Engineer: The target is a dioxygenase from Spirochaetia, possibly just one domain of it. Its sequence is: MILVEGLHHISLGSSDLKRSVEFYTEVLDFELLEESDNHALVRLDPIAIRFNLIPDFKSSIENPGEFSLSFILDVDDFTEAIQELEQRDIKIIKGPLLIEGGESLLVSDPDGHLLELFYRE

The starting design is a 69-residue minibinder: GKVIIAVPFKGYYYYIKVKKGAPYEEILKKYELLAYRLKKYSDLTPEEVEELKELLEEKIKEYLKERGQ

Computed backbone of the complex, before any changes:
């Protein structure tokens, strides 16, 4: 048995590190930990995401069942949160949907990575 | 409280959420917001969007009838 202690990070491709950092820090309130010419590291504890610069990168994953990240929203009102995302021109893929335990919205980050925004009261 | 009027459609549950006893105008406003969002987000075809809207309209009519209108 090999015991793991926790998740260190998730690696995602990015064609524009500044754009990825801006999305995650300004829209999703992640903290910027590192930024260099070839990568950026952002964190919303306990989750860290490392963006690796890949010229012309675009995610080819269209089905969230293949891969997506689900973040729990800390908001008072889901309808207002969706309105804010719409006002910021965030790419909404699907929803709002009723799911087990709450409500969800599927969005895309700037490189096409699929994100579920999960709301529960 | 609140009431959820939901429709299963192509593997997902679409819904509106209204206050219990909400007047028809509030229900219509919630329905129109969902309809706008369905048209704007392109993961359903225009034909699928219209089919889903019809199903949701039927659920709203059922809810109002059961409430005693």
């Amino acid at each position: 048995m090999i015991l793991v202690e926790g998740l260190h990070h998730i690696s995602l491709g990015s064609s524009d590190l500044k754009r990825s950092v801006e999305f995650y820090t300004e829209v999703l309130d992640f903290e910027l930990l590192e930024e260099s010419d070839n990568h950026a590291l952002v964190r919303l504890d306990p989750i860290a995401i490392r963006f690796n610069l890949i010229p012309d990168f675009k995610s080819s994953i269209e089905n969230p069942g293949e891969f997506s990240l689900s973040f729990i929203l800390d908001v008072d009102d889901f309808t207002e949160a969706i309105q804010e995302l719409e006002q910021r021109d965030i790419k909404i893929i699907k929803g709002p949907l009723l799911i087990e335990g709450g409500e969800s919205l599927l969005v895309s980050d700037p490189d096409g990575h699929l994100l579920e925004l999960f709301y529960r009261e | 409280g609140k009431v959820i009027i939901a429709v299963p459609f192509k593997g997902y549950y679409y819904y509106i959420k209204v206050k219990k006893g909400a007047p028809y105008e509030e229900i219509l406003k919630k329905y129109e917001l969902l309809a706008y969002r369905l048209k704007k987000y392109s993961d359903l075809t225009p034909e699928e969007v219209e089919e889903l809207k019809e199903l949701l309209e039927e659920k709203i009519k059922e809810y109002l009838k059961e409430r005693g209108q």

Where does it sit?

Analyst: Along the target strand carrying L97 and L98. Around that strand, the target offers a loop from I92 to P96, a helical face with T79, I82 and E86, and the acidic pair E103 and E121. The binder meets these mainly with its second strand, its first helix and the following loop. All structures and effects here are computed predictions, not measurements.

Engineer: Would K17→T, in the binder's second strand, make a stronger or weaker binder?

Analyst: Much weaker, by prediction. K17 forms salt bridges with the target's E103 and E121. Threonine is short and uncharged, so it probably cannot replace them, and the variant has no reliable placement on the target.

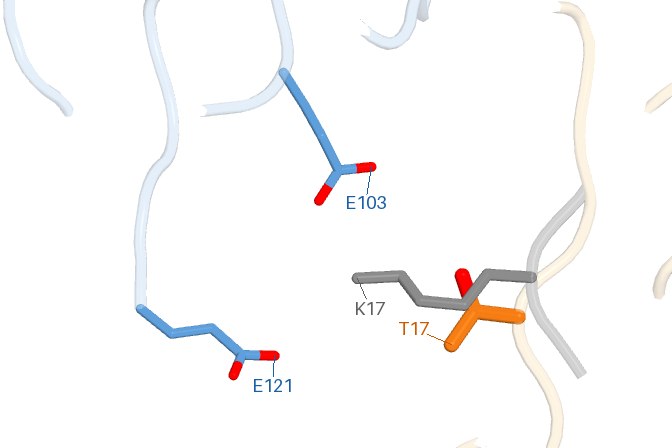
K17→T near target E103 and E121, with the old side chain gray, the new one orange and target residues blue. Here and below, any dashes link polar atoms that lie close in one sampled model; the discussion ignores those that don't recur across predictions.

Engineer: Give me a call on D43→Q in the binder's loop: keep, cut, or indifferent?

Analyst: Cut; predicted binding worsens. D43 rests against the target's K94 and pairs with its charge. Glutamine is neutral, which may explain the loss, though the pose is too uncertain to read.

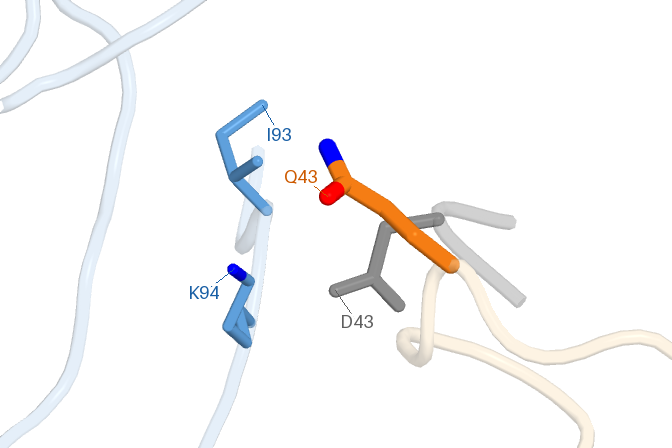
D43→Q beside target I93 and K94.

Engineer: Is R37→W, in the binder's first helix, a gain-of-affinity mutation?

Analyst: Yes, predicted affinity improves greatly. Arginine touches the target's I82 and forms a salt bridge with E86. Tryptophan gives up that bridge but lies against target T79, I82 and P96, while binder Y41 gains a backbone hydrogen bond to target G95. A broad ring seems to suit this largely nonpolar patch. This variant becomes the reference, the design that further mutations build on.

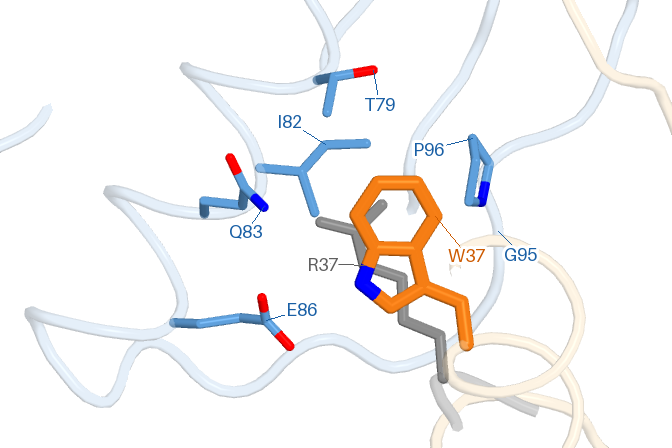
R37→W among target T79, I82, E86 and P96.

Engineer: If K17→R were made, would you call the result stronger or weaker?

Analyst: Weaker in the prediction. Arginine still pairs with target E103 and E121 and also presses against E121, while binder Y41 adds contact with target K94. The contacts don't explain the decline, but lysine stays.

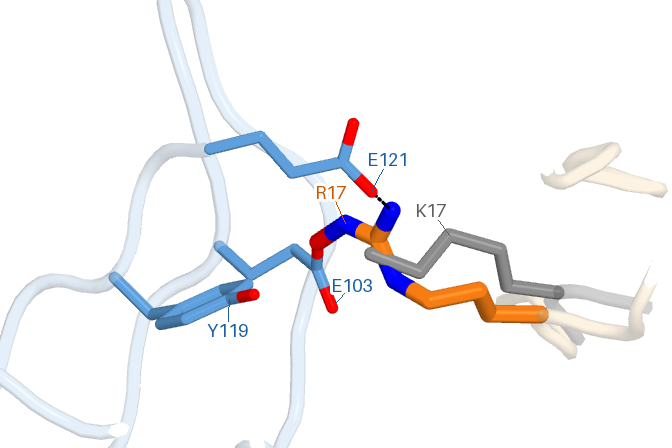
K17→R with target E103, Y119 and E121.

Engineer: And K17→Y: keep, cut, or indifferent?

Analyst: Cut; modelled binding worsens sharply, and no dependable pose emerges. Tyrosine, like threonine, removes the positive charge facing the target's glutamates, a likely reason both are so costly.

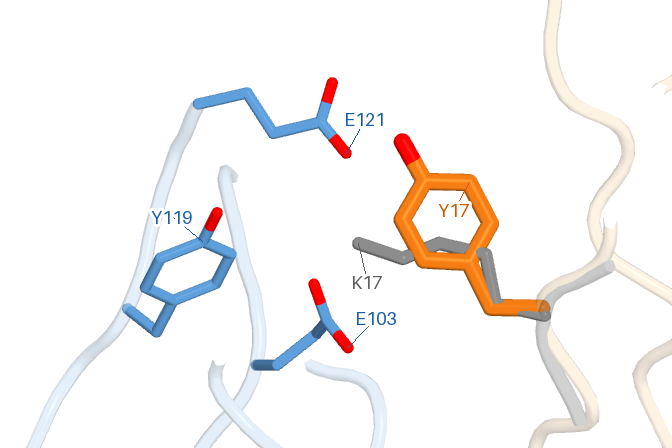
K17→Y laid onto the earlier design's pose, near target E103, Y119 and E121.

Engineer: Does D43→T raise affinity?

Analyst: No, it reduces predicted affinity. The salt bridge to target K94 goes, threonine finds no lasting partner, and binder Y41 loses its backbone bond to target G95. With glutamine also unfavorable, the negative charge appears to help hold this loop in place.

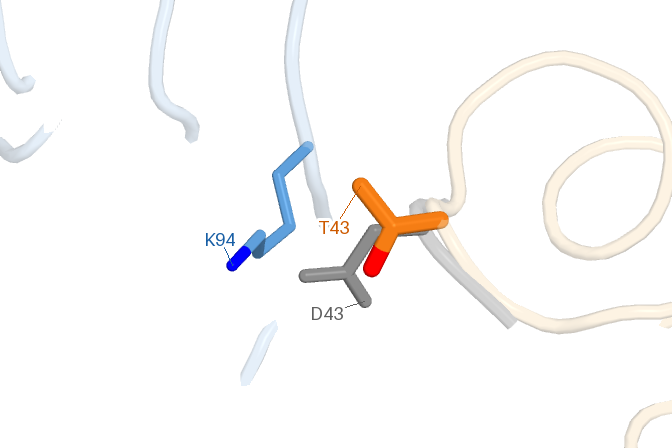
D43→T beside target K94.

Engineer: Would W37→Q give a stronger or weaker binder?

Analyst: Far weaker, as computed. The ring covering target T79, I82 and P96 is gone, and the binder cannot be placed with confidence. Glutamine is polar and flexible like the original arginine, and presumably covers that surface poorly.

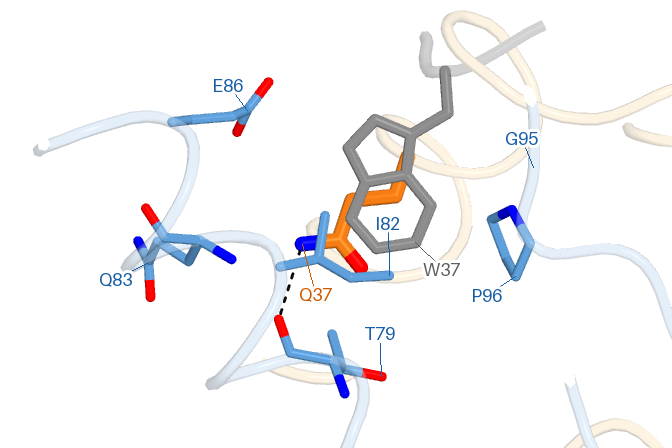
W37→Q among target T79, I82, E86 and P96.

Engineer: What is your call on Y15→P, in the binder's second strand?

Analyst: Cut; expected binding falls steeply. Tyrosine spans target P96, L97, L98 and E103, and hydrogen-bonds to E103. Proline retains only the leucine contacts. Its constrained backbone may also distort the strand.

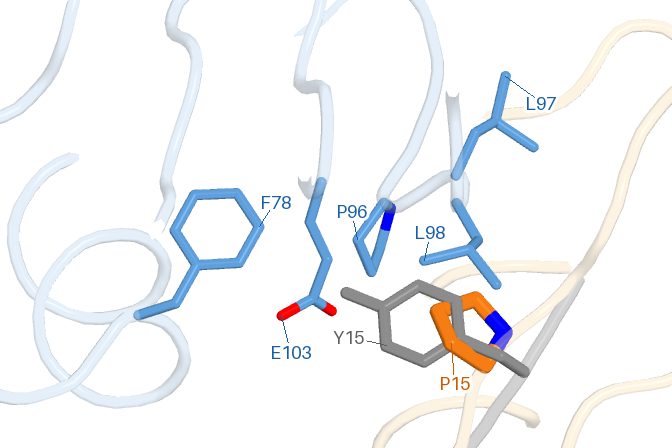
Y15→P with target F78, P96, L97, L98 and E103.

Engineer: Is L33→Y, in the binder's first helix, a gain in affinity?

Analyst: No, predicted affinity drops a long way. Leucine only grazes target T79 and Q83, whereas tyrosine sits against both and hydrogen-bonds to Q83. Those added contacts don't account for the loss, and they show that more contact need not mean a better design.

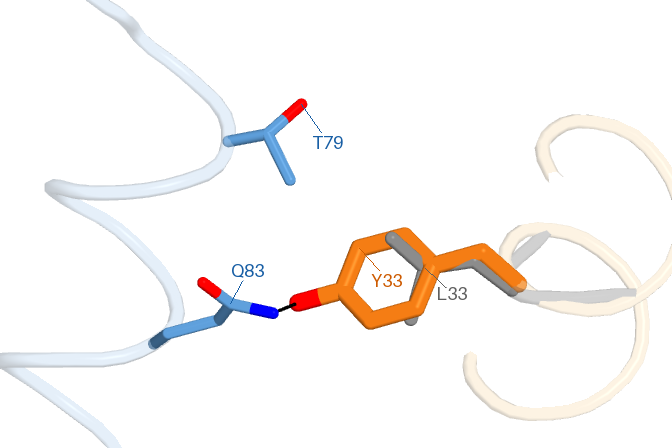
L33→Y near target T79 and Q83.

Engineer: With Y13→F in the binder's second strand, stronger or weaker?

Analyst: Neither; the prediction is comparable to the reference. Both residues lie against target L98 and form a backbone hydrogen bond with it, so the hydroxyl looks dispensable. Y13 stays.

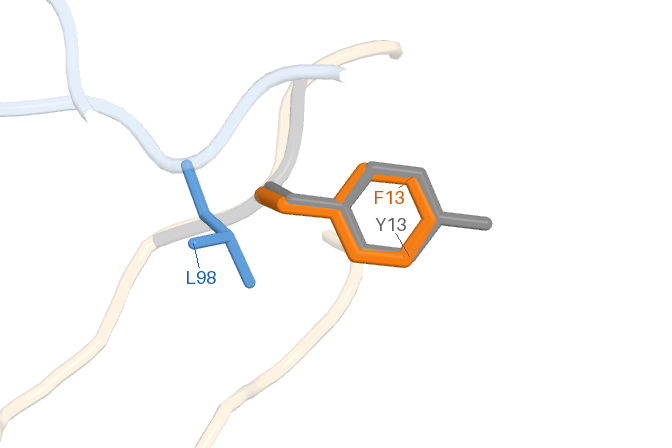
Y13→F beside target L98.

Engineer: Next door, Y12→E: keep, cut, or indifferent?

Analyst: Keep; predicted binding improves. In the reference, tyrosine touches only target L97. Glutamate preserves that contact and reaches target K94, forming a salt bridge. Giving that lysine an acidic partner alongside binder D43 is the likely benefit. The reference now carries Y12→E/R37→W.

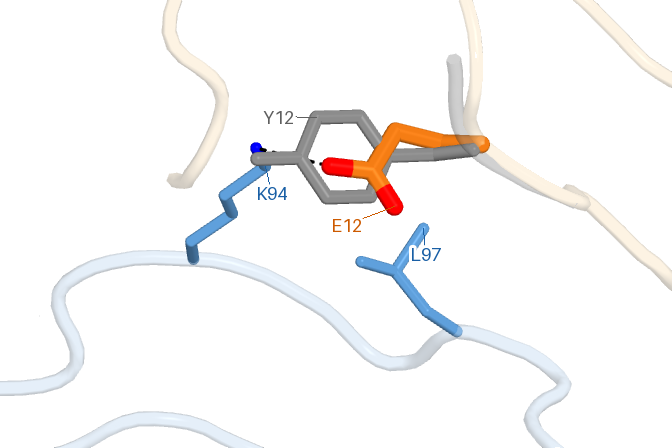
Y12→E with target K94 and L97.

Engineer: Does Y15→I improve affinity?

Analyst: No, computed affinity is much lower. Isoleucine touches target L98 and E103 but loses P96, L97 and the hydrogen bond to E103. Elsewhere, binder I4 leaves target L98, and binder Y41 loses its backbone bond to target G95. Isoleucine generally suits strands, so the problem it shares with proline is probably the absence of tyrosine's reach and hydroxyl.

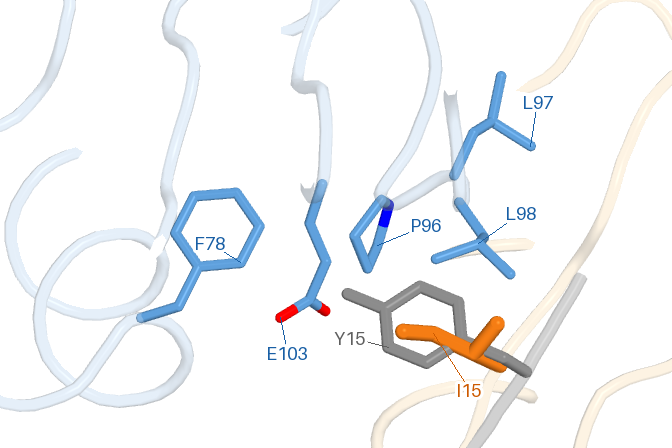
Y15→I with target F78, P96, L97, L98 and E103.

Engineer: Would L34→M, in the binder's first helix, be stronger or weaker?

Analyst: Stronger, as modelled. Leucine makes no consistent contact with the target, while methionine reaches its P96. The longer, flexible nonpolar chain plausibly fills space by the proline that binder Y15 and W37 already touch. The reference becomes Y12→E/L34→M/R37→W.

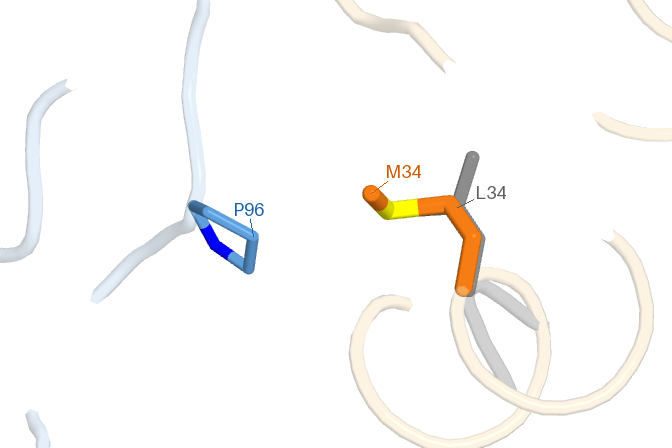
L34→M beside target P96.

Engineer: Give me a call on Y13→F in this new reference.

Analyst: Indifferent; predicted binding is flat again. The backbone bond and packing with target L98 persist without the hydroxyl, and the mutation is not carried forward.

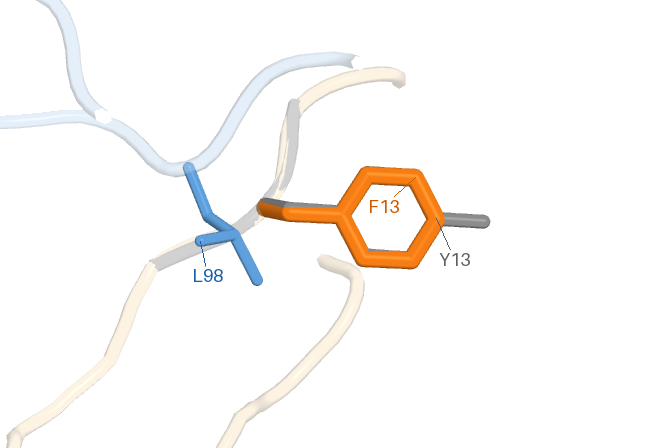
Y13→F next to target L98.

Engineer: Is V49→I, in the binder's second helix, a gain-of-affinity mutation?

Analyst: No, expected affinity is about the same. Neither side chain steadily engages the target, so the extra carbon probably has nothing to act on. Valine remains.

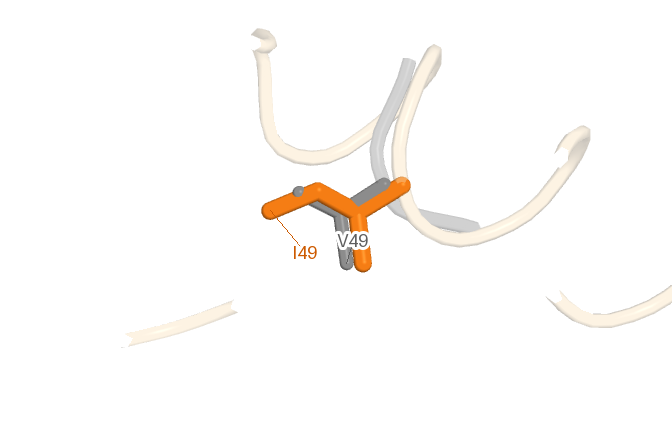
V49→I, with no target residue close enough to be drawn.

Engineer: If Y13→E were made, stronger or weaker?

Analyst: Neither; it is predicted to be comparable. Glutamate keeps the backbone bond and the contact with target L98, suggesting that even the aromatic ring is optional. The reference is unchanged.

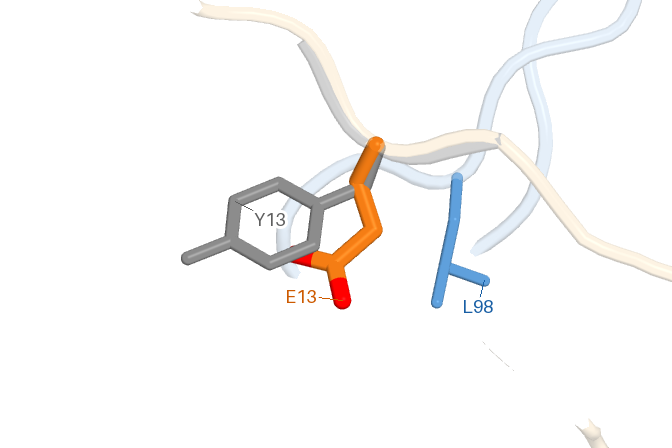
Y13→E beside target L98.

Engineer: Keep, cut, or indifferent on K30→T, in the binder's first helix?

Analyst: Indifferent; modelled binding holds level. Lysine merely brushes target T79, and threonine has no stable contact, so there seems little to lose. K30 stays.

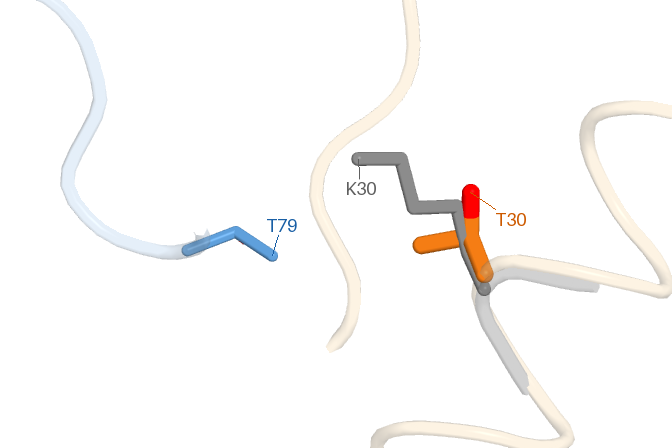
K30→T near target T79.

Engineer: Does Y13→R increase affinity?

Analyst: No, predicted affinity is essentially unchanged, and tyrosine remains. Arginine makes the same backbone bond and contact with target L98. Aromatic, acidic and basic residues all fare alike here, which suggests that the backbone matters most.

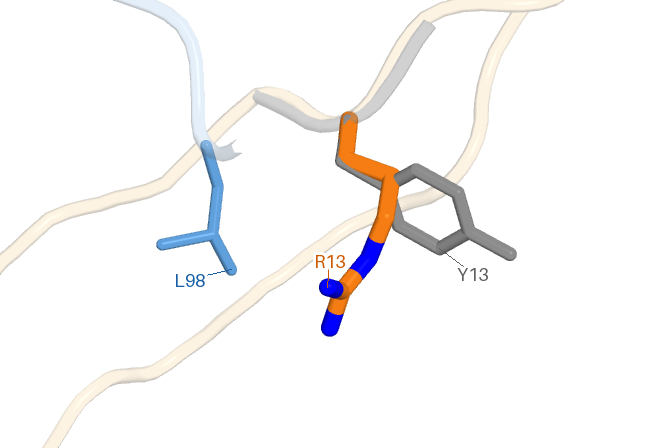
Y13→R beside target L98.

Engineer: Which design comes out best overall?

Analyst: The one carrying Y12→E/L34→M/R37→W, predicted to bind far better than the start, with a confidently modelled interface. Its sequence is: GKVIIAVPFKGEYYYIKVKKGAPYEEILKKYELMAYWLKKYSDLTPEEVEELKELLEEKIKEYLKERGQ

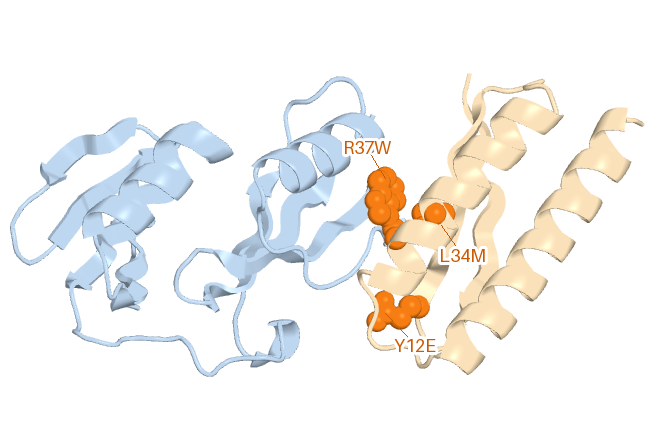
The whole final complex, with the target pale blue, the binder pale orange and side chains that differ from the start as orange spheres.

Engineer: So what does this target want from a binder?

Analyst: The predictions favor a strand running along target L97 and L98, with a backbone bond from binder position 13 and packing from binder I4 and Y14. On that strand, they favor tyrosine at 15, spanning target P96 to L98 and bonding to E103, and lysine at 17 facing target E103 and E121. Even arginine is a poorer choice at 17.

From the binder's helix, they favor tryptophan at 37 over target T79, I82 and P96, with methionine at 34 also reaching P96. In the final model, binder W37 and Y41 both hydrogen-bond to target E86, and Y41 pairs its backbone with target G95. Target K94 is best met by acidic residues at binder positions 12 and 43.

Binder positions 13, 30 and 49 tolerate the mutations tried, without gain. The predictions argue against neutral residues at 17 or 43, proline or isoleucine at 15, flexible polar side chains at 37, and tyrosine at 33.